# Mutational analysis of a minibinder against a DUF4325 domain-containing protein

The target was a DUF4325 domain-containing protein from unclassified Methanosarcinaceae.

Target sequence: MNKLNVRQIVNDGMGVMSTDGKKVYAEIKREIEKNGKAIVSFKDFEIVTGNFLNGIVWKFPEDFNGKNINDLIEFVDISDGNRKLICSALRDAELCYRYPKEYEEIMNQFWEEFY

Starting binder sequence: SMEELKEFTDEMNMRIYNEFTDEDDPDDSDEGIRRKIRRMMIRNFLWFLLAIIVLILYEIIKILKNQ

Computed backbone of the complex, before any changes:
């Protein structure tokens, strides 16, 4: 079982955009499918945004429905603040997975208010 | 500097999180679910704007390093 290093996967010390987060997720998914669990380290990874973290977990409920993320993924070398952000992103992903029609309806209403 | 960018990013991340968190909202009614989705939309939009700002600041830092 290999420890996935976020810095190496992103090839950078910062994770800003969800597209980089999706690269991390692809490796997480591969590791879970191969070994049943992924360990993900944020060592030497200094700058993180919520957008990046959303990219990491967004597809998890869809791909692993009915499974607890804590059984499949362990995040290490991460600050308490960034851990809260990941948990929030997972709750968001689960909410959208469970209520896709409501999500789409409110998404459309949301953009109408800006225009 | 990269340290200042990190501090700014961490502060803004937590301000957005604290303002729009649904961490302890137990309401699973239709109204409760819609409220959580709406807060999520606002939070994620603000995080997207922060991401753009961080990228701009990072490019500025790179320009200053080339001087």
């Amino acid at each position: 079982m290999n420890k996935l290093n976020v810095r190496q996967i992103v090839n950078d010390g910062m994770g800003v955009m969800s597209t980089d987060g999706k690269k991390v997720y692809a490796e997480i998914k591969r590791e879970i499918e191969k070994n049943g669990k992924a360990i993900v380290s944020f060592k030497d990874f200094e700058i993180v945004t919520g957008n990046f973290l959303n990219g990491i977990v967004w597809k998890f409920p869809e791909d692993f429905n009915g499974k607890n993320i804590n059984d499949l993924i362990e995040f290490v070398d991460i600050s308490d603040g960034n851990r809260k952000l990941i948990c929030s992103a997972l709750r968001d992903a689960e909410l959208c997975y469970r209520y896709p029609k409501e999500y789409e309806e409110i998404m459309n209403q949301f953009w109408e208010e800006f225009y | 500097s990269m340290e200042e960018l990190k501090e700014f990013t961490d502060e803004m991340n937590m301000r957005i999180y604290n303002e729009f968190t649904d961490e302890d909202d137990p309401d699973d009614s239709d109204e409760g679910i819609r409220r959580k989705i709406r807060r999520m939309m606002i939070r994620n939009f603000l995080w997207f704007l922060l991401a753009i700002i961080v990228l701009i600041l990072y490019e500025i830092i790179k320009i200053l390093k080339n001087q």

All structures and effects on binding reported here were computed rather than measured.

## Trial 1

The Lys6Leu/Met41Val/Ala51Ile mutant was predicted to bind far less avidly than the parent sequence, which was the starting binder. Leu6 lost contact with target Glu46, and the shorter Val41 no longer reached target Ile106. Ile51 added a contact with target Thr49, but binder Asn44 lost its hydrogen bond to target Asn54. The losses were dispersed, and no single mutation could be blamed.

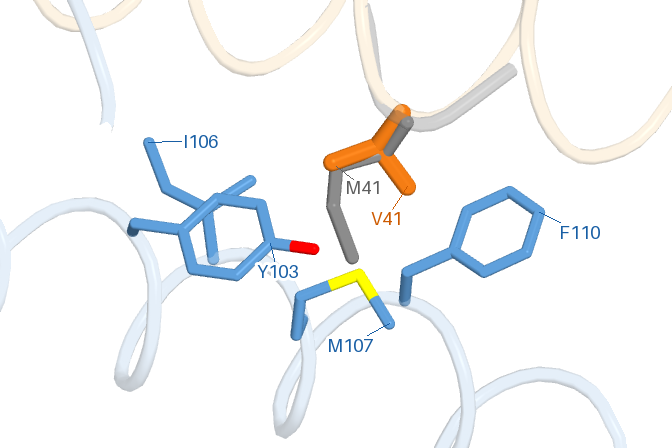
Met41Val is shown with the old side chain in gray, the new one in orange, and target Tyr103, Ile106, Met107 and Phe110 in blue. Here and below, any dashes link polar atoms that lie close in one sampled model; a bond that most other predictions lack is treated as absent in the text.

## Trial 2

Predicted affinity after Ile33Arg, Arg43Pro and Leu55Tyr was reduced. Arg33 gained a salt bridge to target Glu102 but left target Leu95. Pro43 gave up both a hydrogen bond to target Ser88 and a salt bridge to target Asp92; proline also lacks the backbone NH that helix 2 would normally use. Tyr55 only grazed target Val16 and Met17, against which leucine had packed.

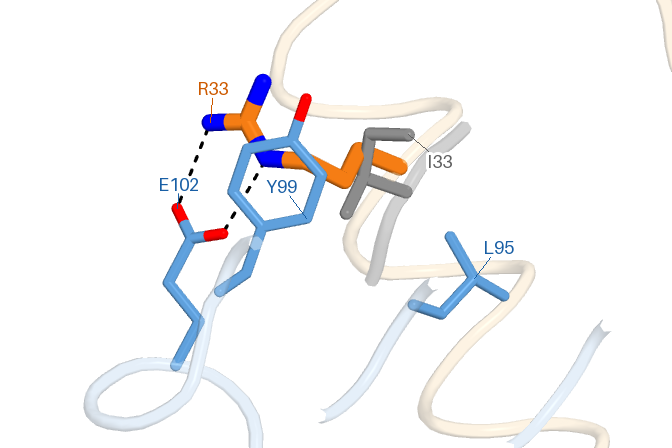
Ile33Arg is shown with target Leu95, Tyr99 and Glu102.

## Trial 3

The Leu5Arg/Phe45Leu/Leu55Val variant gave a predicted loss of affinity. In helix 1, Arg5 made only marginal contact with target Ile47. Leu45 packed against target Phe110 instead of Trp111, and Val55 kept target Val16 but lost Met17, as did binder Phe48. Thinner hydrophobic coverage was a plausible cause.

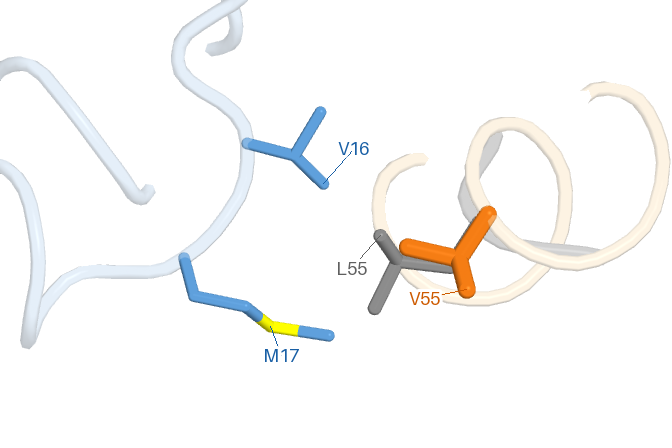
Leu55Val is shown with target Val16 and Met17.

## Trial 4

With the parent sequence as the baseline, Tyr17His, Arg34Gln and Arg38Met left predicted affinity about level. His17 retained target Leu85 but lost Lys84 and Ser88, and Gln34 gave up the salt bridge to target Glu105. Firmer packing of Met38 against target Ile106, and a new hydrogen bond from binder Asn13 to the target Gly50 backbone, may have compensated. The mutations were not retained.

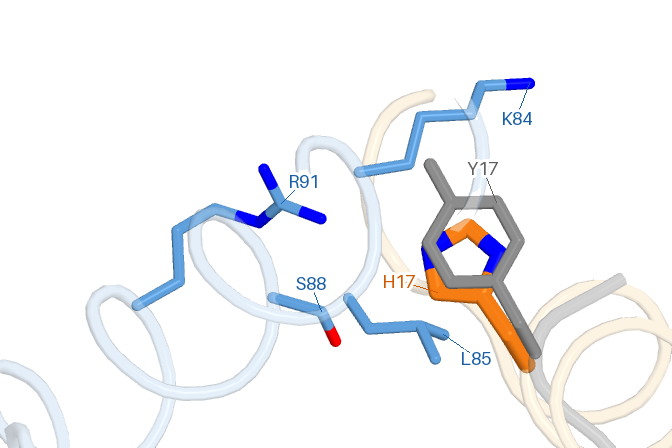
Tyr17His is shown with target Lys84, Leu85, Ser88 and Arg91.

## Trial 5

When Asp30Ala, Asn44His and Phe45Met were combined, predicted binding held roughly steady. Ala30 removed a negative charge near target Glu102. His44 kept the hydrogen bond to target Asn54 and added one to Asp92, while Met45 shifted from target Trp111 to Phe110. Binder Tyr17 and Val54 each lost a contact, possibly offsetting the gains. The parent sequence was kept.

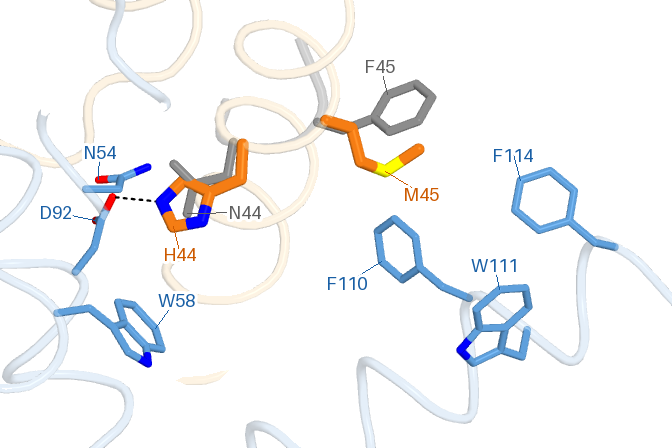
Asn44His and Phe45Met are shown with target Asn54, Trp58, Asp92, Phe110, Trp111 and Phe114.

## Trial 6

The sequence containing Lys6Asn, Tyr17Arg and Val54Arg bound far more loosely in the prediction. Asn6 lost target Ile47, as did binder Leu5 and Thr9. Arg17 left target Leu85 and placed a positive charge near target Arg91, while Arg54 moved from target Val16 to Ile47 and the Val48 backbone. Binder Asn13 lost its own hydrogen bond to that backbone, suggesting that helix 1 had been unseated.

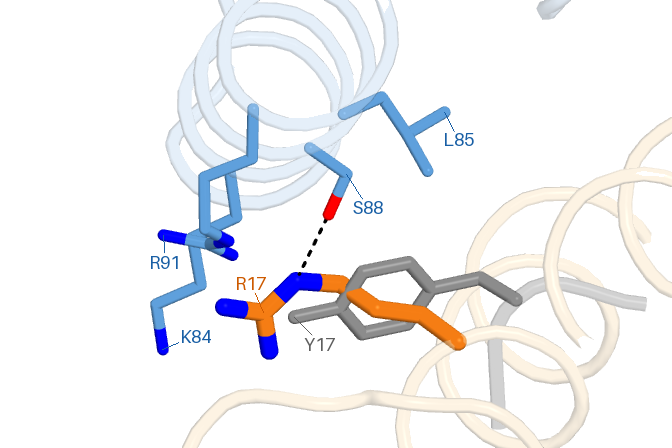
Tyr17Arg is shown with target Lys84, Leu85, Ser88 and Arg91.

## Trial 7

The Ile33Leu/Arg34His/Ala51Leu mutant was expected to bind less avidly than the parent sequence. Leu33 exchanged target Leu95 for Glu102, a poorer partner for a hydrocarbon side chain. His34 lost the salt bridge to target Glu105, although trial 4 had tolerated that loss. Leu51 touched the same target residues as alanine, Val16 and Asn51, so its bulk brought no new partners.

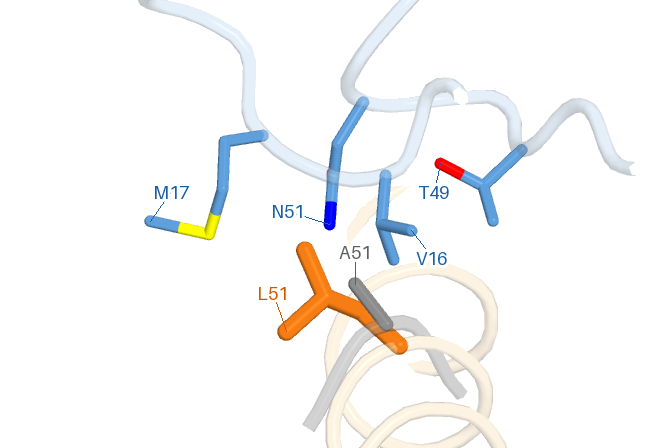
Ala51Leu is shown with target Val16, Met17, Thr49 and Asn51.

## Trial 8

Computed affinity fell after Lys6Val, Ile33Tyr and Ile42Phe. Val6 lost target Glu46, and Tyr33 kept target Tyr99 but not Leu95. Phe42 packed against target Phe110, which isoleucine had only brushed. This gain may have been outweighed farther along helix 2, where binder Phe48 and Val54 lost target Met17 and Val16, respectively.

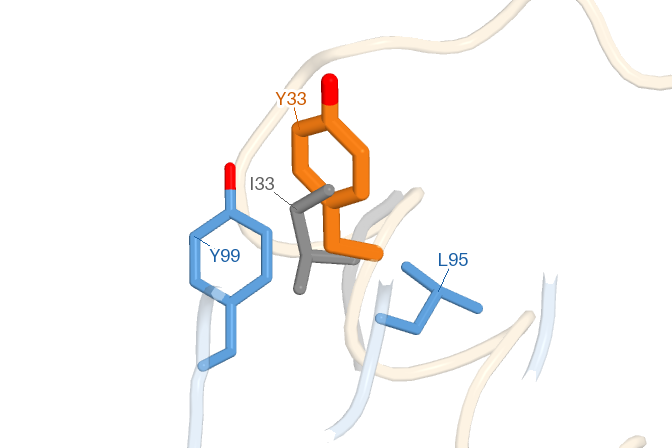
Ile33Tyr is shown with target Leu95 and Tyr99.

## Trial 9

The Tyr17His/Phe45Ala/Val54Glu variant showed a predicted drop in affinity. His17 again kept only target Leu85. Ala45 was too short to reach target Trp111, and Glu54 replaced nonpolar packing on target Val16 with glancing contacts from a charged side chain. Because Tyr17His had been tolerated in trial 4, the other two mutations were the likelier causes.

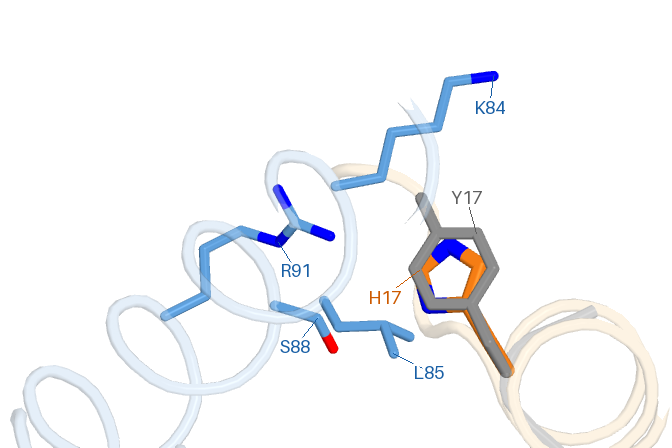
Tyr17His is shown with target Lys84, Leu85, Ser88 and Arg91.

## Trial 10

Relative to the parent sequence, Tyr17Phe, Ala51Val and Leu55Phe lowered predicted affinity. Phe17 preserved all of tyrosine's packing, and Val51 added target Thr49. Phe55, however, made no stable contact, and binder Phe48 also lost target Met17. Together with trial 2, this suggested that an aromatic ring at position 55 fitted target Val16 and Met17 less well than leucine.

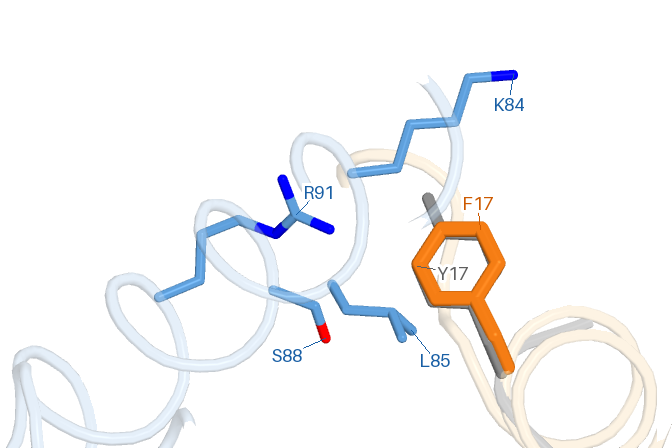
Tyr17Phe is shown with target Lys84, Leu85, Ser88 and Arg91.

## Trial 11

When Asn13Gln, Asp22Asn and Trp47Phe were combined, predicted binding improved. Gln13 kept the hydrogen bond to the target Val48 backbone, added one to Gly50 and packed against Thr49. Asn22 removed a negative charge from a binder loop and lay at the edge of target Asp92. The smaller Phe47 retained target Gly50 but lost Leu85, and binder Lys6 and Ala51 also lost contacts. No mutation could be credited alone, and all three entered the new parent sequence.

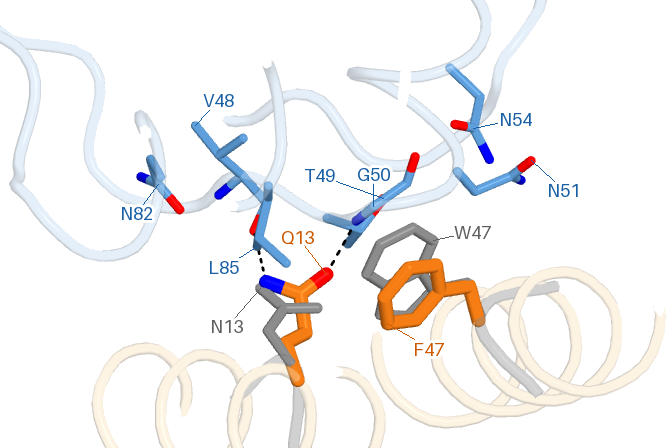
Asn13Gln and Trp47Phe are shown with target Val48, Thr49, Gly50, Asn51, Asn54, Asn82 and Leu85.

## Trial 12

The sequence containing Gln13Asn, Arg43Lys and Tyr58Ile was predicted to bind about as tightly as the new parent sequence. Asn13 made both backbone hydrogen bonds, so these did not require glutamine's extra length. Lys43 kept the salt bridge to target Asp92 and added a hydrogen bond to Ser88, while Ile58 still packed against target Met14. These largely equivalent contacts fitted the outcome, and the variant was not adopted.

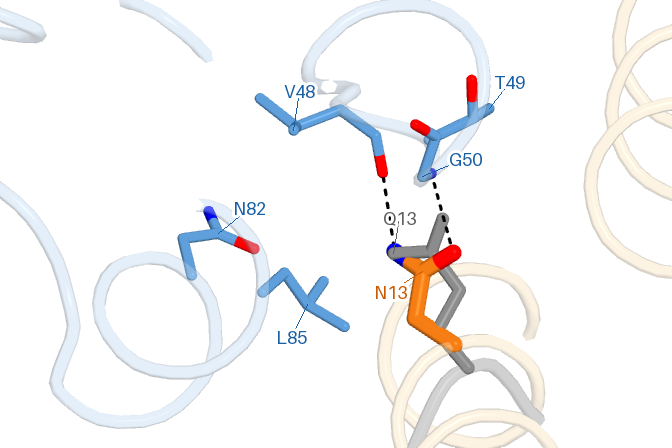
Gln13Asn is shown with target Val48, Thr49, Gly50, Asn82 and Leu85.

## Trial 13

The Met12Glu/Gln13Asn/Tyr58Ala mutant was predicted to bind more avidly than the parent sequence. Position 12 made no stable target contact before or after, Asn13 kept glutamine's contacts, and Ala58 still touched target Met14. Binder Lys6 regained target Glu46 and Ile47, and binder Met41 regained target Tyr103, but both had also done so in trial 12. Binder Asp30 no longer lay near target Glu102, perhaps easing repulsion, although the contacts did not fully explain the gain. This variant became the parent sequence.

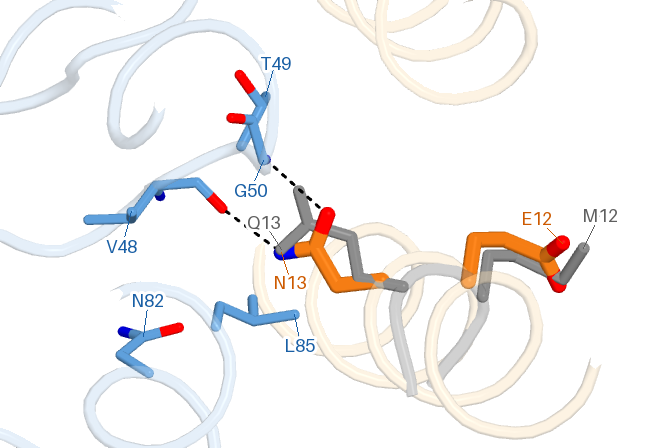
Gln13Asn and Met12Glu are shown with target Val48, Thr49, Gly50, Asn82 and Leu85.

## Trial 14

Modelled affinity after Asn13Gln, Arg43Lys and Asn44Asp was reduced. Gln13 kept asparagine's contacts, Lys43 bonded to target Ser88 and Asp92, and Asp44 still hydrogen-bonded to target Asn54. However, binder Phe47 lost target Asn51, and binder Asp30 again approached target Glu102. The new negative charge at position 44 may also have suited this site, near target Asp92, poorly.

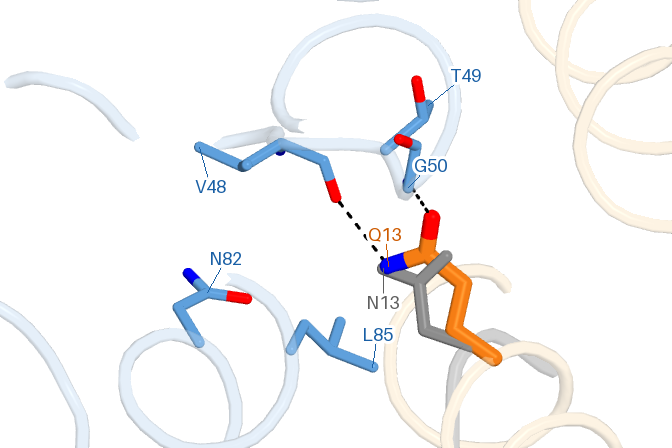
Asn13Gln is shown with target Val48, Thr49, Gly50, Asn82 and Leu85.

## Trial 15

The Asn13Gln/Arg43Lys/Phe48Gly variant gave a predicted loss of affinity. Positions 13 and 43 behaved as in trial 14. Gly48 abolished packing against target Met17, while binder Ala51 and Val54 lost target Val16 and binder Phe47 lost target Asn51. Replacing a large ring with glycine, a poor helix former, probably loosened this stretch of helix 2.

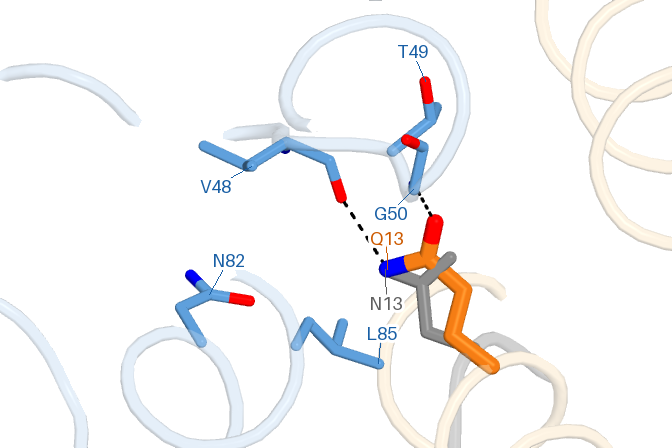
Asn13Gln is shown with target Val48, Thr49, Gly50, Asn82 and Leu85.

## Trial 16

Against the parent sequence, Asn13Gln, Glu19Ala and Asn44Asp lowered computed affinity. Gln13 preserved the existing contacts, and position 19 stayed clear of the target. Asp44 kept its hydrogen bond to target Asn54 but lay close to the like-charged target Asp92, and binder Phe47 again lost target Asn51. Repulsion was plausible, although both Asp44 variants also carried Gln13.

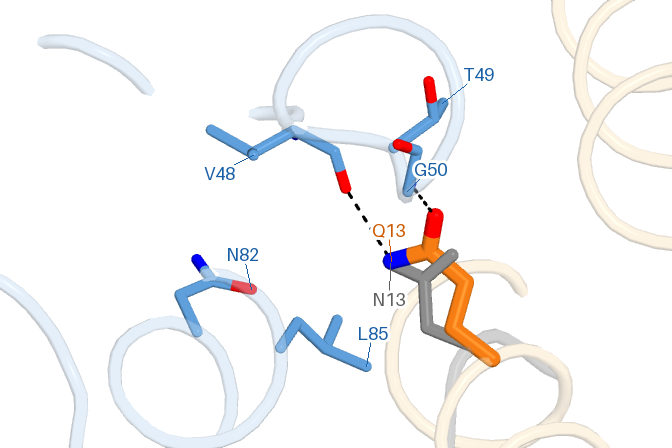
Asn13Gln is shown with target Val48, Thr49, Gly50, Asn82 and Leu85.

## Trial 17

When Thr9Ile, Asn22Asp and Arg43Lys were combined, predicted binding worsened. Ile9 only skimmed target Ile47, against which threonine had packed, and binder Asn13 lost target Thr49. Asp22 restored the loop's negative charge and lost its light contact with target Asp92. Lys43 bonded as in trial 12, where it had been tolerated, which pointed tentatively to positions 9 and 22.

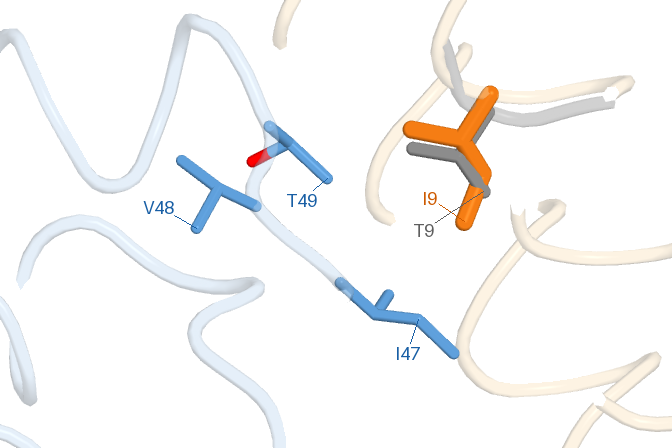
Thr9Ile is shown with target Ile47, Val48 and Thr49.

## Trial 18

The sequence containing Lys6Thr, Arg34Asn and Leu55Phe was predicted to bind far more loosely. It could not be placed reliably on the target, so its contacts and the cause of the loss remained uncertain. In the parent sequence, the replaced residues engaged three separate target regions: Glu46 and Ile47, Glu105 and Ile106, and Val16 and Met17.

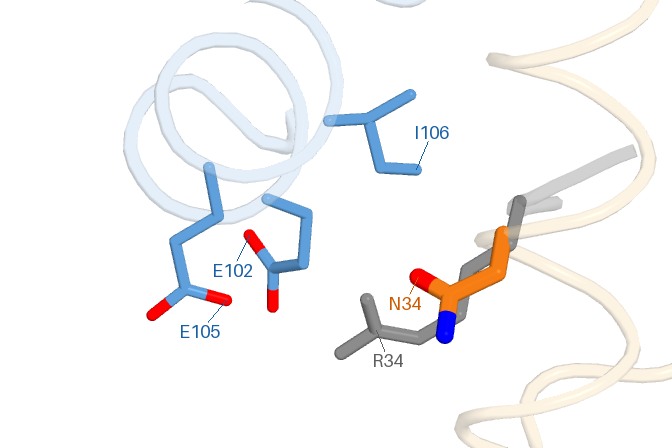
Arg34Asn is shown with target Glu102, Glu105 and Ile106.

## Trial 19

The Asn13Gln/Asp24His/Ala58Tyr mutant was expected to bind far less avidly than the parent sequence. Its binding orientation was too uncertain for contacts to be assigned. Gln13 and Tyr58 had coexisted in the trial 11 design, and loop residue Asp24 had made no stable target contact, so the known contacts did not explain the loss.

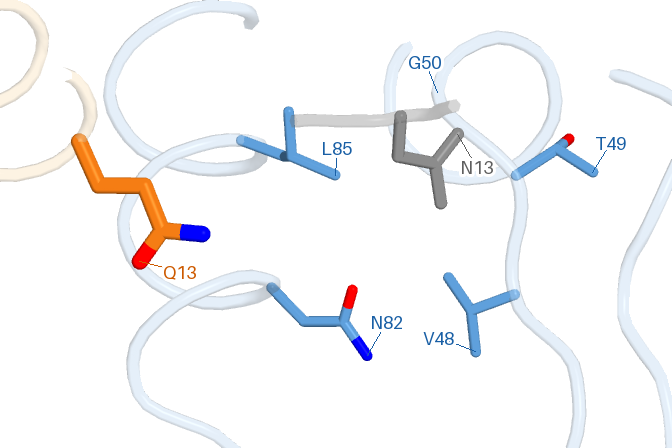
Asn13Gln is shown with target Val48, Thr49, Gly50, Asn82 and Leu85, with the variant superimposed on the parent sequence's pose.

## Final design

The best design came from trial 13 and differed from the start by Met12Glu, Asp22Asn, Trp47Phe and Tyr58Ala. It had a confidently modelled interface and was predicted to bind far better than the starting binder.

Final binder sequence: SMEELKEFTDEENMRIYNEFTNEDDPDDSDEGIRRKIRRMMIRNFLFFLLAIIVLILAEIIKILKNQ

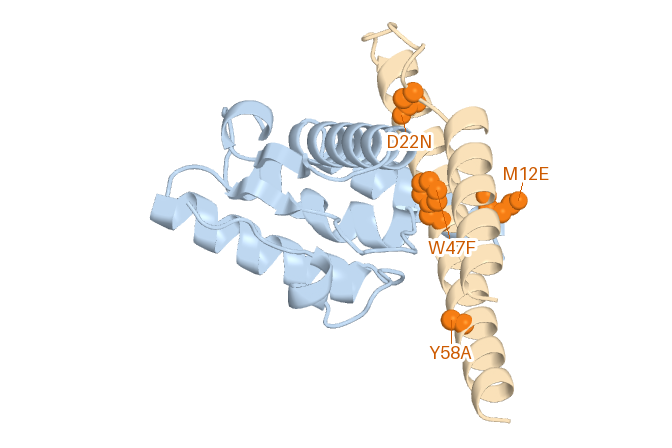
The final complex is shown with the target in pale blue, the binder in pale orange, and side chains that differ from the start as orange spheres.

## What the predictions favored

Mutations were always tested in groups, so these preferences were inferences. In binder helix 1, the predictions favored Leu5, Lys6 and Thr9 against target Ile47, an amide at position 13 to hydrogen-bond with the target Val48 and Gly50 backbone, and a ring at position 17 against target Leu85.

In helix 2, binder Ile33, Ile37, Met40, Met41 and Phe45 provided hydrophobic cover for a target surface that included Leu95, Tyr99, Tyr103, Ile106, Met107, Phe110 and Trp111. Ile37 and Met40 were never varied. Binder Phe48, Ala51, Val54 and Leu55 covered target Val16 and Met17, where size appeared to matter, with a small residue preferred at 51 and leucine at 55. Phenylalanine sufficed at 47 and alanine at 58.

The favored polar residues were a positive side chain at binder position 43 for target Asp92, and a neutral hydrogen-bonding one at 44 for target Asn54. Salt bridges from binder Glu23 to target Arg91 and from binder Arg34 to target Glu105 completed the interface, although the latter could be lost without a net predicted penalty.

The predictions argued against proline at binder position 43, aspartate at 44, glycine at 48, larger residues at 51, charges at 54, aromatic rings at 55, and arginine at 17, where it lay close to target Arg91.